# Design review: a nanobody against a bacterial phage protein

The target is a phage protein from bacteria. The binder, a nanobody (VHH), meets it at a site made of helices and adjoining loops, where hydrophobic and charged side chains lie close together.

Target sequence: MTTYEPDLSWNIWKEQPKNNAPGIPMPDDEKVKVEITWPDIETFERLIGNDSTFATFITLTKHCATKITGFSLHGEPIETGAELAAVRAGRTSKARELAINIGSYIFKESLLDEEEEKN

Starting nanobody: QVQLQESGGGLVQSGGSLRLSCAASRNRIRFKEMGWYRQAPGNQRELVASISDDGNINYVDSVKGRFTISRDIAENTVYLQMNSLNPEDTAVYYCKGFVEYKKVGADYWGKGTQVTVSS

Structure prediction before any mutation:
Amino acid sequence: MTTYEPDLSWNIWKEQPKNNAPGIPMPDDEKVKVEITWPDIETFERLIGNDSTFATFITLTKHCATKITGFSLHGEPIETGAELAAVRAGRTSKARELAINIGSYIFKESLLDEEEEKN
Amino acid sequence: QVQLQESGGGLVQSGGSLRLSCAASRNRIRFKEMGWYRQAPGNQRELVASISDDGNINYVDSVKGRFTISRDIAENTVYLQMNSLNPEDTAVYYCKGFVEYKKVGADYWGKGTQVTVSS
Repeated sequence: MTTYEPDLSWNIWKEQPKNNAPGIPMPDDEKVKVEITWPDIETFERLIGNDSTFATFITLTKHCATKITGFSLHGEPIETGAELAAVRAGRTSKARELAINIGSYIFKESLLDEEEEKN
Repeated sequence: QVQLQESGGGLVQSGGSLRLSCAASRNRIRFKEMGWYRQAPGNQRELVASISDDGNINYVDSVKGRFTISRDIAENTVYLQMNSLNPEDTAVYYCKGFVEYKKVGADYWGKGTQVTVSS
């Protein structure tokens, strides 16, 4: 199980740097954090499927992001990847960005050799 | 965690040469394509050169004839030989590696290396 802090700009910065002004980092207790339960080989291969890249990332988030903290839409907390993937399309650009970001992270980290992670 | 690491940047006089290198921290990941991008202050990040695993090469017009991209597949490394440098080449140069598994693709980026060309 892994805790991931999404590397989206709005999760890194409370106020972005611009011009000559330094930014304000997002405080740790305000960050979105995601607990990832890693799929076994059989599950990973099934989840990758033949869908487009973004569809695959959302599928990975749905099944592997088992807890989300610090994220809400319209005052309602979104606490799992399955809940995040169920958000209606159209008016939820942060939710879509988050779902894709989490899935991309899961995809990229799942291509690593486990022996290298032990070293 | 694959991390791309650039090296070879620095300060050079106009007309000079530099050779950039970029290697993956873990040599087991195979990139379908690797490339170099650059970003000058106030500008968007732009492609400089790319090379695929089958040897296809692309350059932005402004560097053709001056820059040469090459790749050592066994060492999982990409190089950029930069000749006849001019001050307009001043930028942070970023290495990119593209992975593909089934129909799903994702990019890995380096942290960048500064190239400064004095007049």

Numbering runs sequentially along each chain and follows no antibody scheme. All structures and binding effects here are computed, not measured.

In the starting design, which is the first lead, CDR3 supplies most of the interface, lying against target residues that include E45, T53, F107 and K108. CDR1 and the framework reach the target's L112 and D113.

## The acidic contacts at target E45 and D113

With Y101V in place in CDR3, the binder is predicted to match the current lead. The tyrosine packs against target F44, E45, F107 and L111 and hydrogen-bonds to E45, whereas valine keeps only F107 and L111. Meanwhile, binder Q3 gains a hydrogen bond to target E109 and contact with L112, which may offset the loss. The edit is not carried forward.

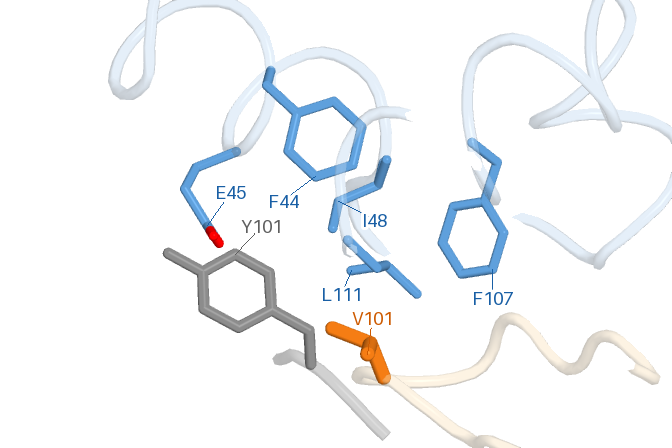
Y101V beside target F44, E45, F107 and L111, with the old side chain in gray, the new one in orange and target residues in blue. Dashes in these pictures mark polar contacts in a single prediction; the discussion ignores those that don't recur across predictions.

The complex formed by the target and the binder bearing R28N is predicted to be far looser than with the current lead. This CDR1 arginine rests against target D113 and forms a salt bridge with it. The variant has no reliable modelled placement, but a shorter, neutral asparagine plausibly lacks the reach or charge that suits this acidic loop. R28 stays.

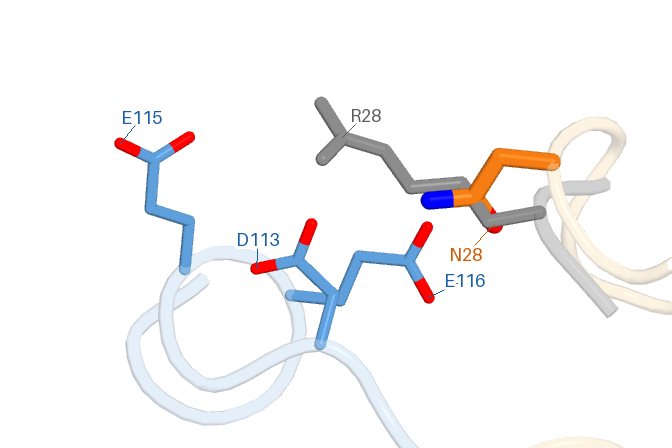
R28N laid onto the earlier design's pose, near target D113, E115 and E116.

Here K102V, in CDR3, sharply lowers predicted binding and is dropped. The lysine forms a salt bridge with target E45, hydrogen-bonds to its backbone and lies against I48. Where the variant sits is uncertain. Valine could offer I48 a hydrophobic surface, but its side chain can make neither polar interaction, which probably accounts for the loss.

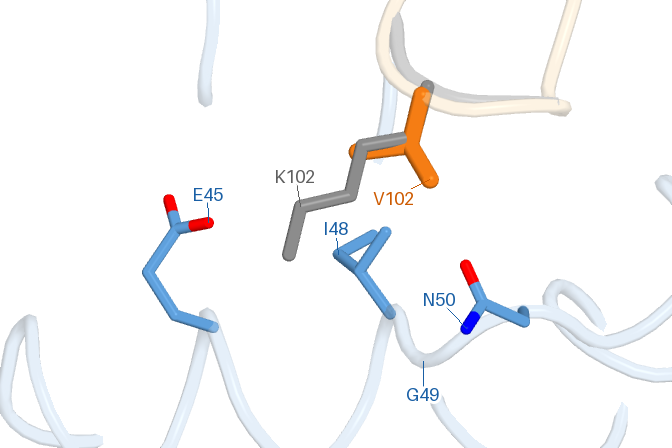
K102V with target E45, I48, G49 and N50.

## CDR3 along the target helices

With G105E in place, the binder is predicted to outbind the current lead. Glycine and glutamate make the same backbone hydrogen bond to target T53, and binder Y101 loses its contact with target F44, so the contacts do not explain the gain. One possibility is that replacing a flexible glycine steadies the loop. This variant becomes the current lead, and E105 is carried forward.

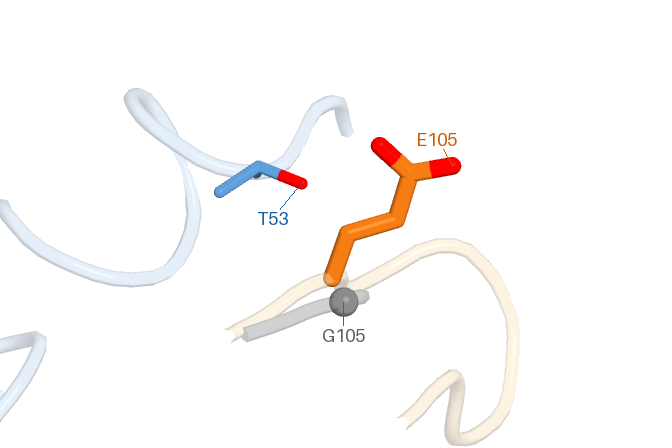
G105E next to target T53.

The complex with the binder bearing Y108E is expected to be looser than with the current lead. The binder's tyrosine hydrogen-bonds to the backbone of target K108 and packs against K108 and L112. Glutamate trades all this for a salt bridge with K108, and binder K102 loses its hydrogen bond to the target E45 backbone. Binder Q3, I29 and V99 gain contacts with target E109, K108 and F107 respectively, but these apparently fail to compensate. Y108 stays.

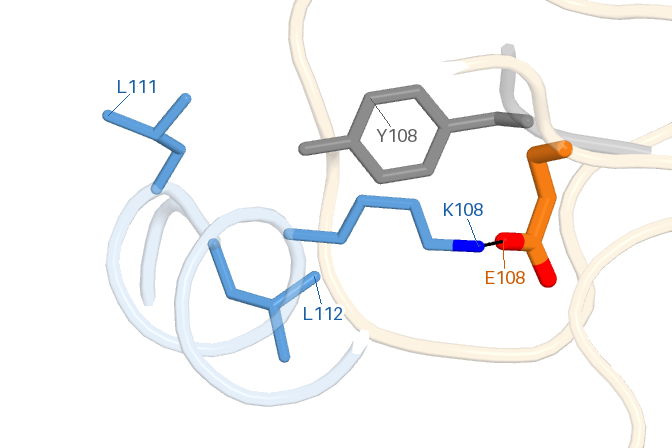
Y108E with target K108, L111 and L112.

Here K103E greatly lowers computed binding, and the lead is unchanged. The lysine touches target N50, while its backbone hydrogen-bonds to T53. The variant yields no dependable arrangement. Since glutamate has the same backbone groups, the side chain is the likelier cause, perhaps because it brings negative charge near target D51.

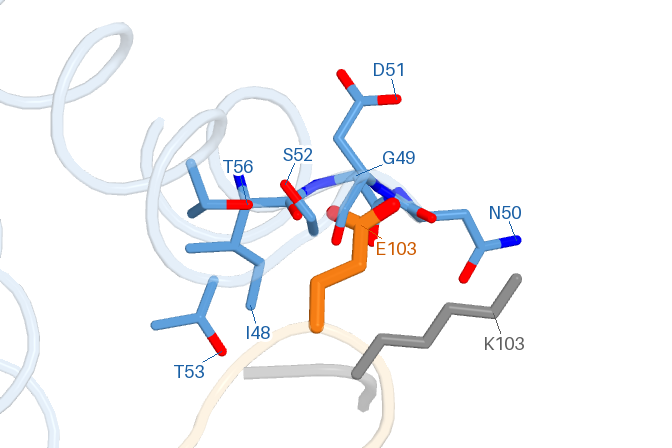
K103E laid onto the earlier design's pose, near target N50, D51 and T53.

With Y108H in place, the binder is predicted to fall far short of the current lead. Histidine still lies against target K108, but it loses the hydrogen bond to that residue's backbone and the contact with L112. An aromatic ring alone seems insufficient, and tyrosine's length and hydroxyl probably both matter. The edit is set aside.

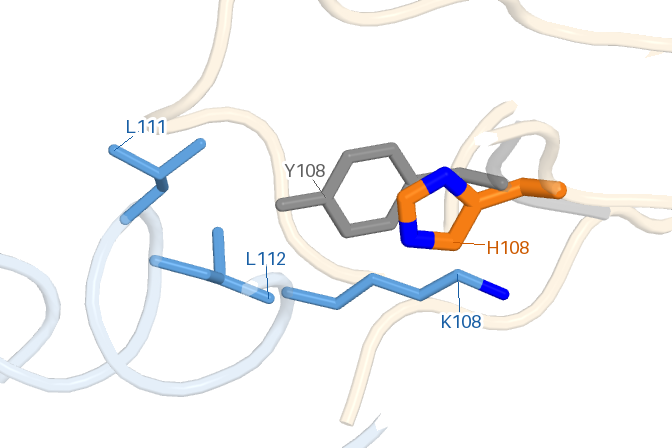
Y108H with target K108, L111 and L112.

The modelled complex bearing K102D is much looser than that of the current lead, which is kept. Aspartate puts a short acid where lysine pairs with target E45 and reaches I48, and no trustworthy bound structure emerges. Repulsion from E45 may contribute, but neutral valine also fares badly, so losing lysine's own interactions is the simpler explanation.

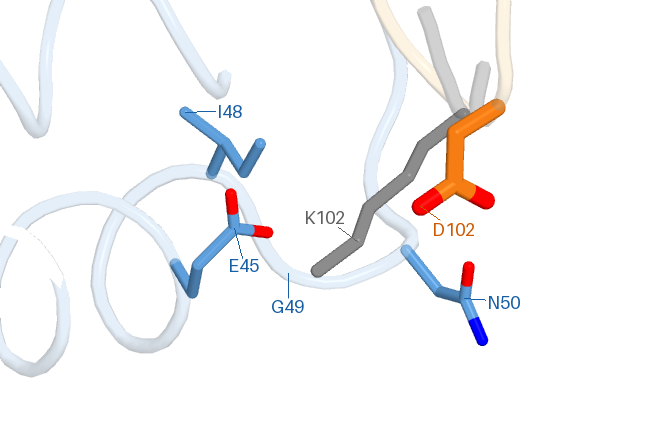
K102D laid onto the earlier design's pose, near target E45 and I48.

Here E105Q keeps predicted binding steady. The backbone hydrogen bond to target T53 persists, and binder R28 forms a salt bridge with target D113 that the current lead's model lacks. Glutamine is neutral and similar in shape to glutamate, which suggests that the benefit at this position does not depend on charge. The lead keeps E105.

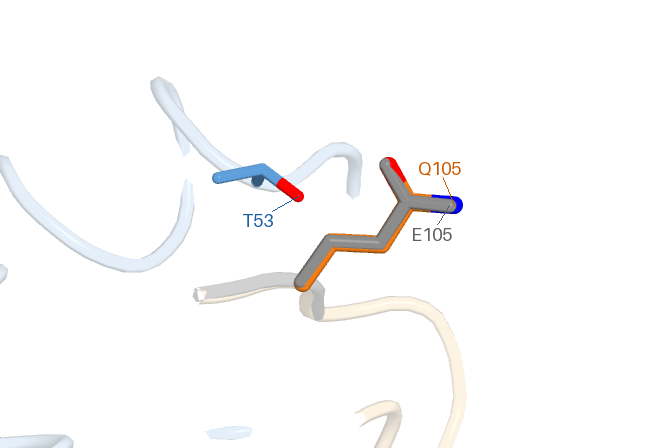
E105Q next to target T53.

## CDR1 at target L112

With N27S in place, the binder is expected to match the current lead. Asparagine only grazes target L112 and D113, while serine settles against L112. Binder Q3 also gains a hydrogen bond to target E109, and binder R28 a salt bridge with target D113. These added contacts bring no clear predicted advantage, and the edit is not adopted.

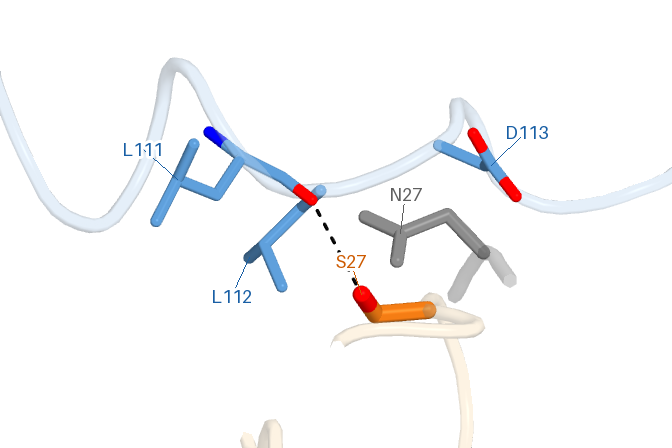
N27S with target L111, L112 and D113.

## CDR3 at target T53 and F107

The complex formed with the binder bearing V104E is predicted to be far looser than with the current lead. Valine nestles among target T53, T56, F57 and F107, where aromatic rings and threonine methyl groups offer a largely nonpolar surface. The variant cannot be placed with confidence, but burying a charge there would probably be costly. The edit is dropped.

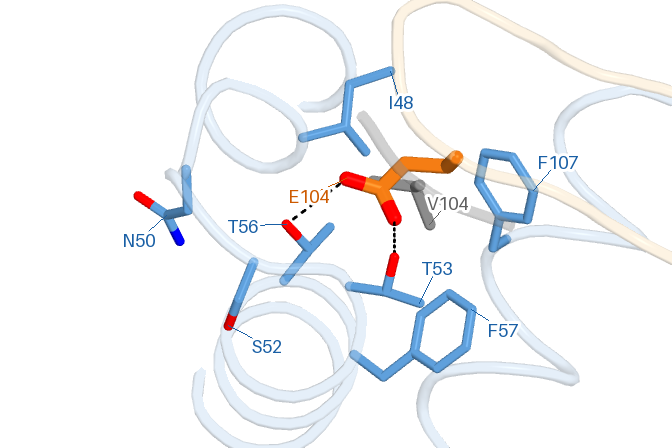
V104E with target T53, T56, F57 and F107.

Here V104Q also lowers predicted binding steeply and is discarded. Its bound geometry is uncertain, so none of valine's packing can be assumed to survive. Because glutamine is neutral, charge cannot be the whole problem at this position, and polarity or extra length may be enough to spoil the fit.

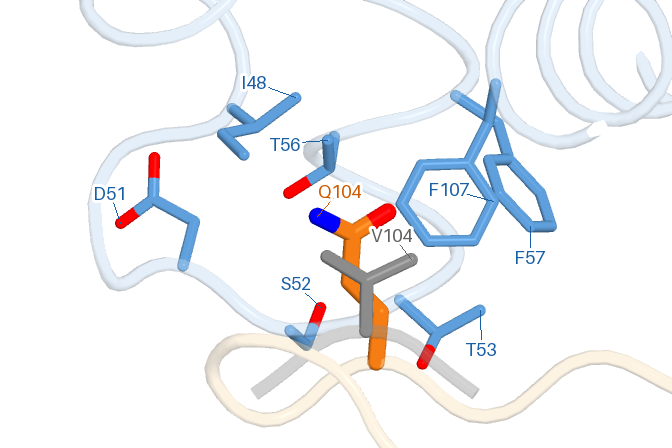
V104Q laid onto the earlier design's pose, near target T53, T56, F57 and F107.

With V104L in place, the binder is predicted to underperform the current lead by a wide margin. Leucine keeps contact with target T53, T56 and F107 but exchanges F57 for I48. The binder shifts, and its K102 loses the hydrogen bond to the target E45 backbone. Leucine is hydrophobic too, so this points to a pocket that selects for valine's compact, beta-branched shape. V104 stays.

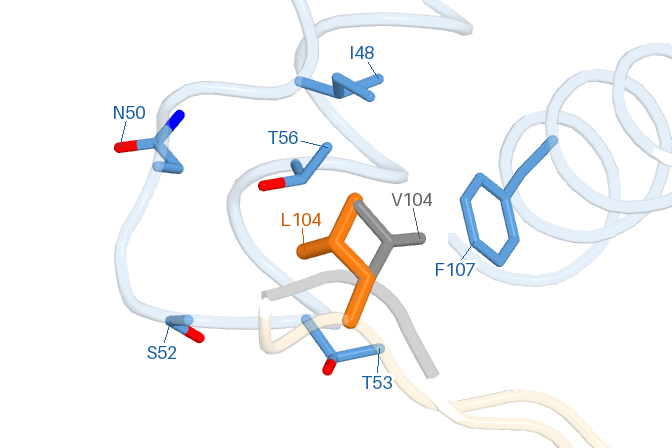
V104L with the old binder laid onto the new pose, near target I48, T53, T56 and F107.

The complex bearing E105I is computed to be looser than that of the current lead, so E105 remains. The backbone hydrogen bond to target T53 is unchanged, and the contacts offer no explanation. Given that glutamate and glutamine fare alike, this position may prefer a flexible polar side chain to a branched hydrophobic one.

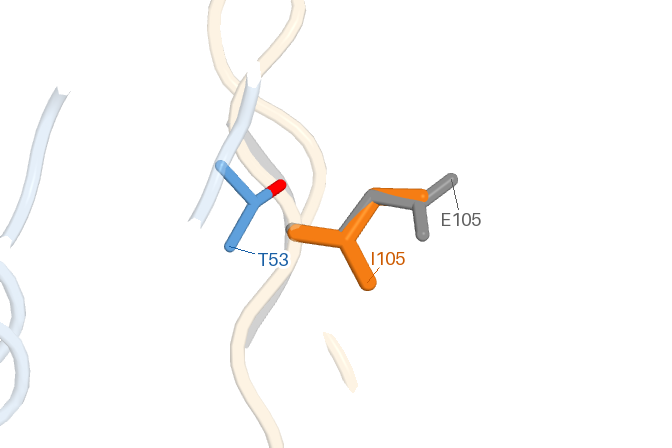
E105I next to target T53.

## The target surface from F107 to D113

Here N27V, in CDR1, raises predicted binding. Where asparagine only brushes target L112 and D113, valine packs against L112, and binder R28 gains contact with that leucine too. Serine also reaches L112 without a clear benefit, so valine's nonpolar surface may be what makes the contact worthwhile. This variant becomes the current lead, carrying both V27 and E105.

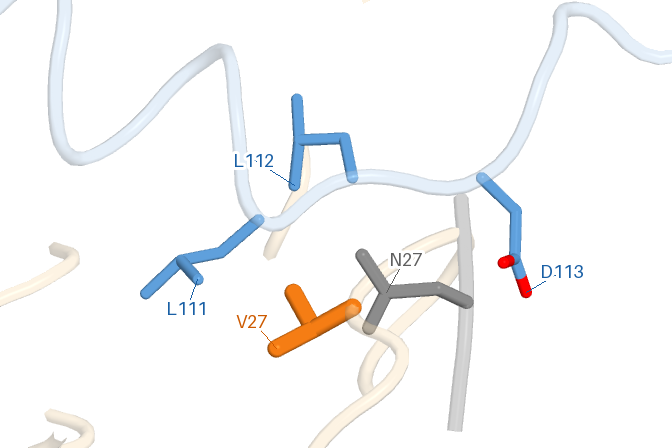
N27V with target L111, L112 and D113.

With Y108R in place, the binder is expected to bind far more weakly than the current lead, and the edit is rejected. No credible bound arrangement replaces the tyrosine's hydrogen bond and packing at target K108 and L112. Arginine may be repelled by K108, but acidic and aromatic replacements also lose ground, which suggests that tyrosine's particular fit is what counts.

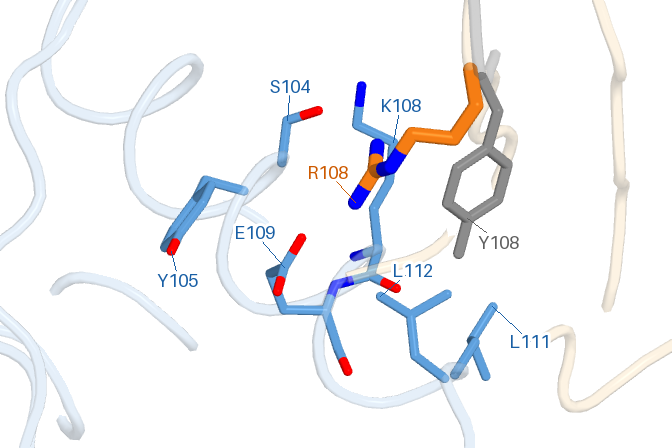
Y108R laid onto the earlier design's pose, near target K108, E109, L111 and L112.

The complex with the binder bearing V99Y, in CDR3, is predicted to be much looser than with the current lead. Valine scarcely reaches target F107 and L111, whereas tyrosine packs against both, and binder K103 gains contact with target D51. However, binder Q3 and R26 lose their packing on target L112, and R26 loses a hydrogen bond to the target D113 backbone. The larger ring may fill local space at the expense of the neighboring loop contacts. V99 stays.

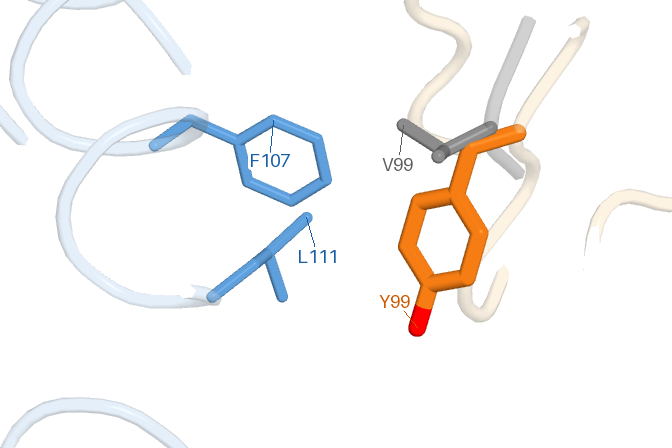
V99Y with target F107 and L111.

Here V104Y greatly lowers modelled binding and is not kept. The variant has no well-defined position on the target. Tyrosine is probably too bulky for the space valine fills among target T53, T56, F57 and F107, consistent with the other larger side chains tried here.

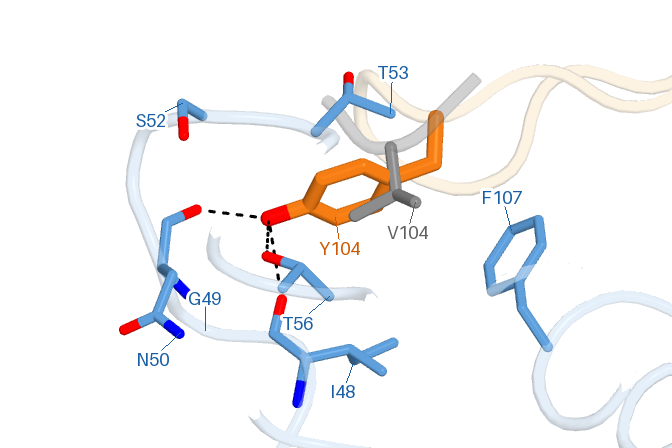
V104Y with target I48, T53, T56 and F107.

## The whole interface

The best design overall carries N27V and G105E. It is predicted to bind far better than the starting nanobody, with moderate confidence in the modelled interface.

Final nanobody: QVQLQESGGGLVQSGGSLRLSCAASRVRIRFKEMGWYRQAPGNQRELVASISDDGNINYVDSVKGRFTISRDIAENTVYLQMNSLNPEDTAVYYCKGFVEYKKVEADYWGKGTQVTVSS

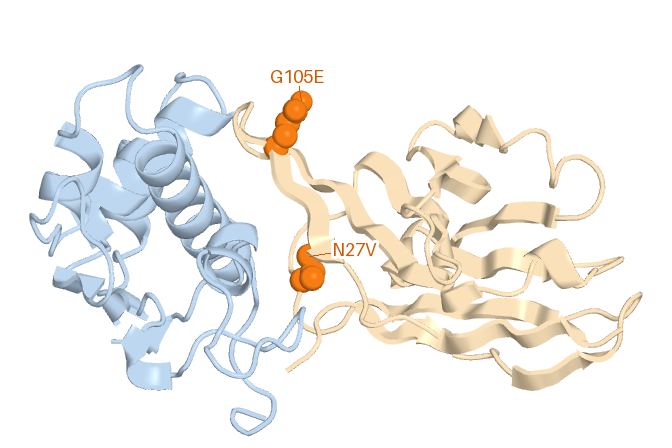
The whole final complex, with the target in pale blue, the binder in pale orange and the side chains changed by N27V and G105E as orange spheres.

The predictions favor a binder whose CDR3 places a compact valine at 104 against target T53, T56, F57 and F107. They also favor a lysine at 102 for target E45 and I48, another lysine at 103, and a tyrosine at 108 for target K108 and L112. The loop's backbone contributes too, with hydrogen bonds from binder 103 and 105 to target T53 and from binder D107 to target K108. Glutamate or glutamine suits binder position 105, while 101 accepts valine despite tyrosine's broader contacts.

In CDR1, the predictions favor a small hydrophobic residue at 27 against target L112, with arginine retained at 28. In the final model, binder R28 packs along target L111, L112 and D113 without a salt bridge, so its value may lie partly in its length. Binder R26 and R28 also pair backbone to backbone with target D113 and L111 respectively.

The computed results argue against larger side chains at binder 104, whether polar or hydrophobic, and against acids at 102 or 103, isoleucine at 105 and a bulky ring at 99. They also disfavor every replacement tried for the binder's R28, K102 and Y108.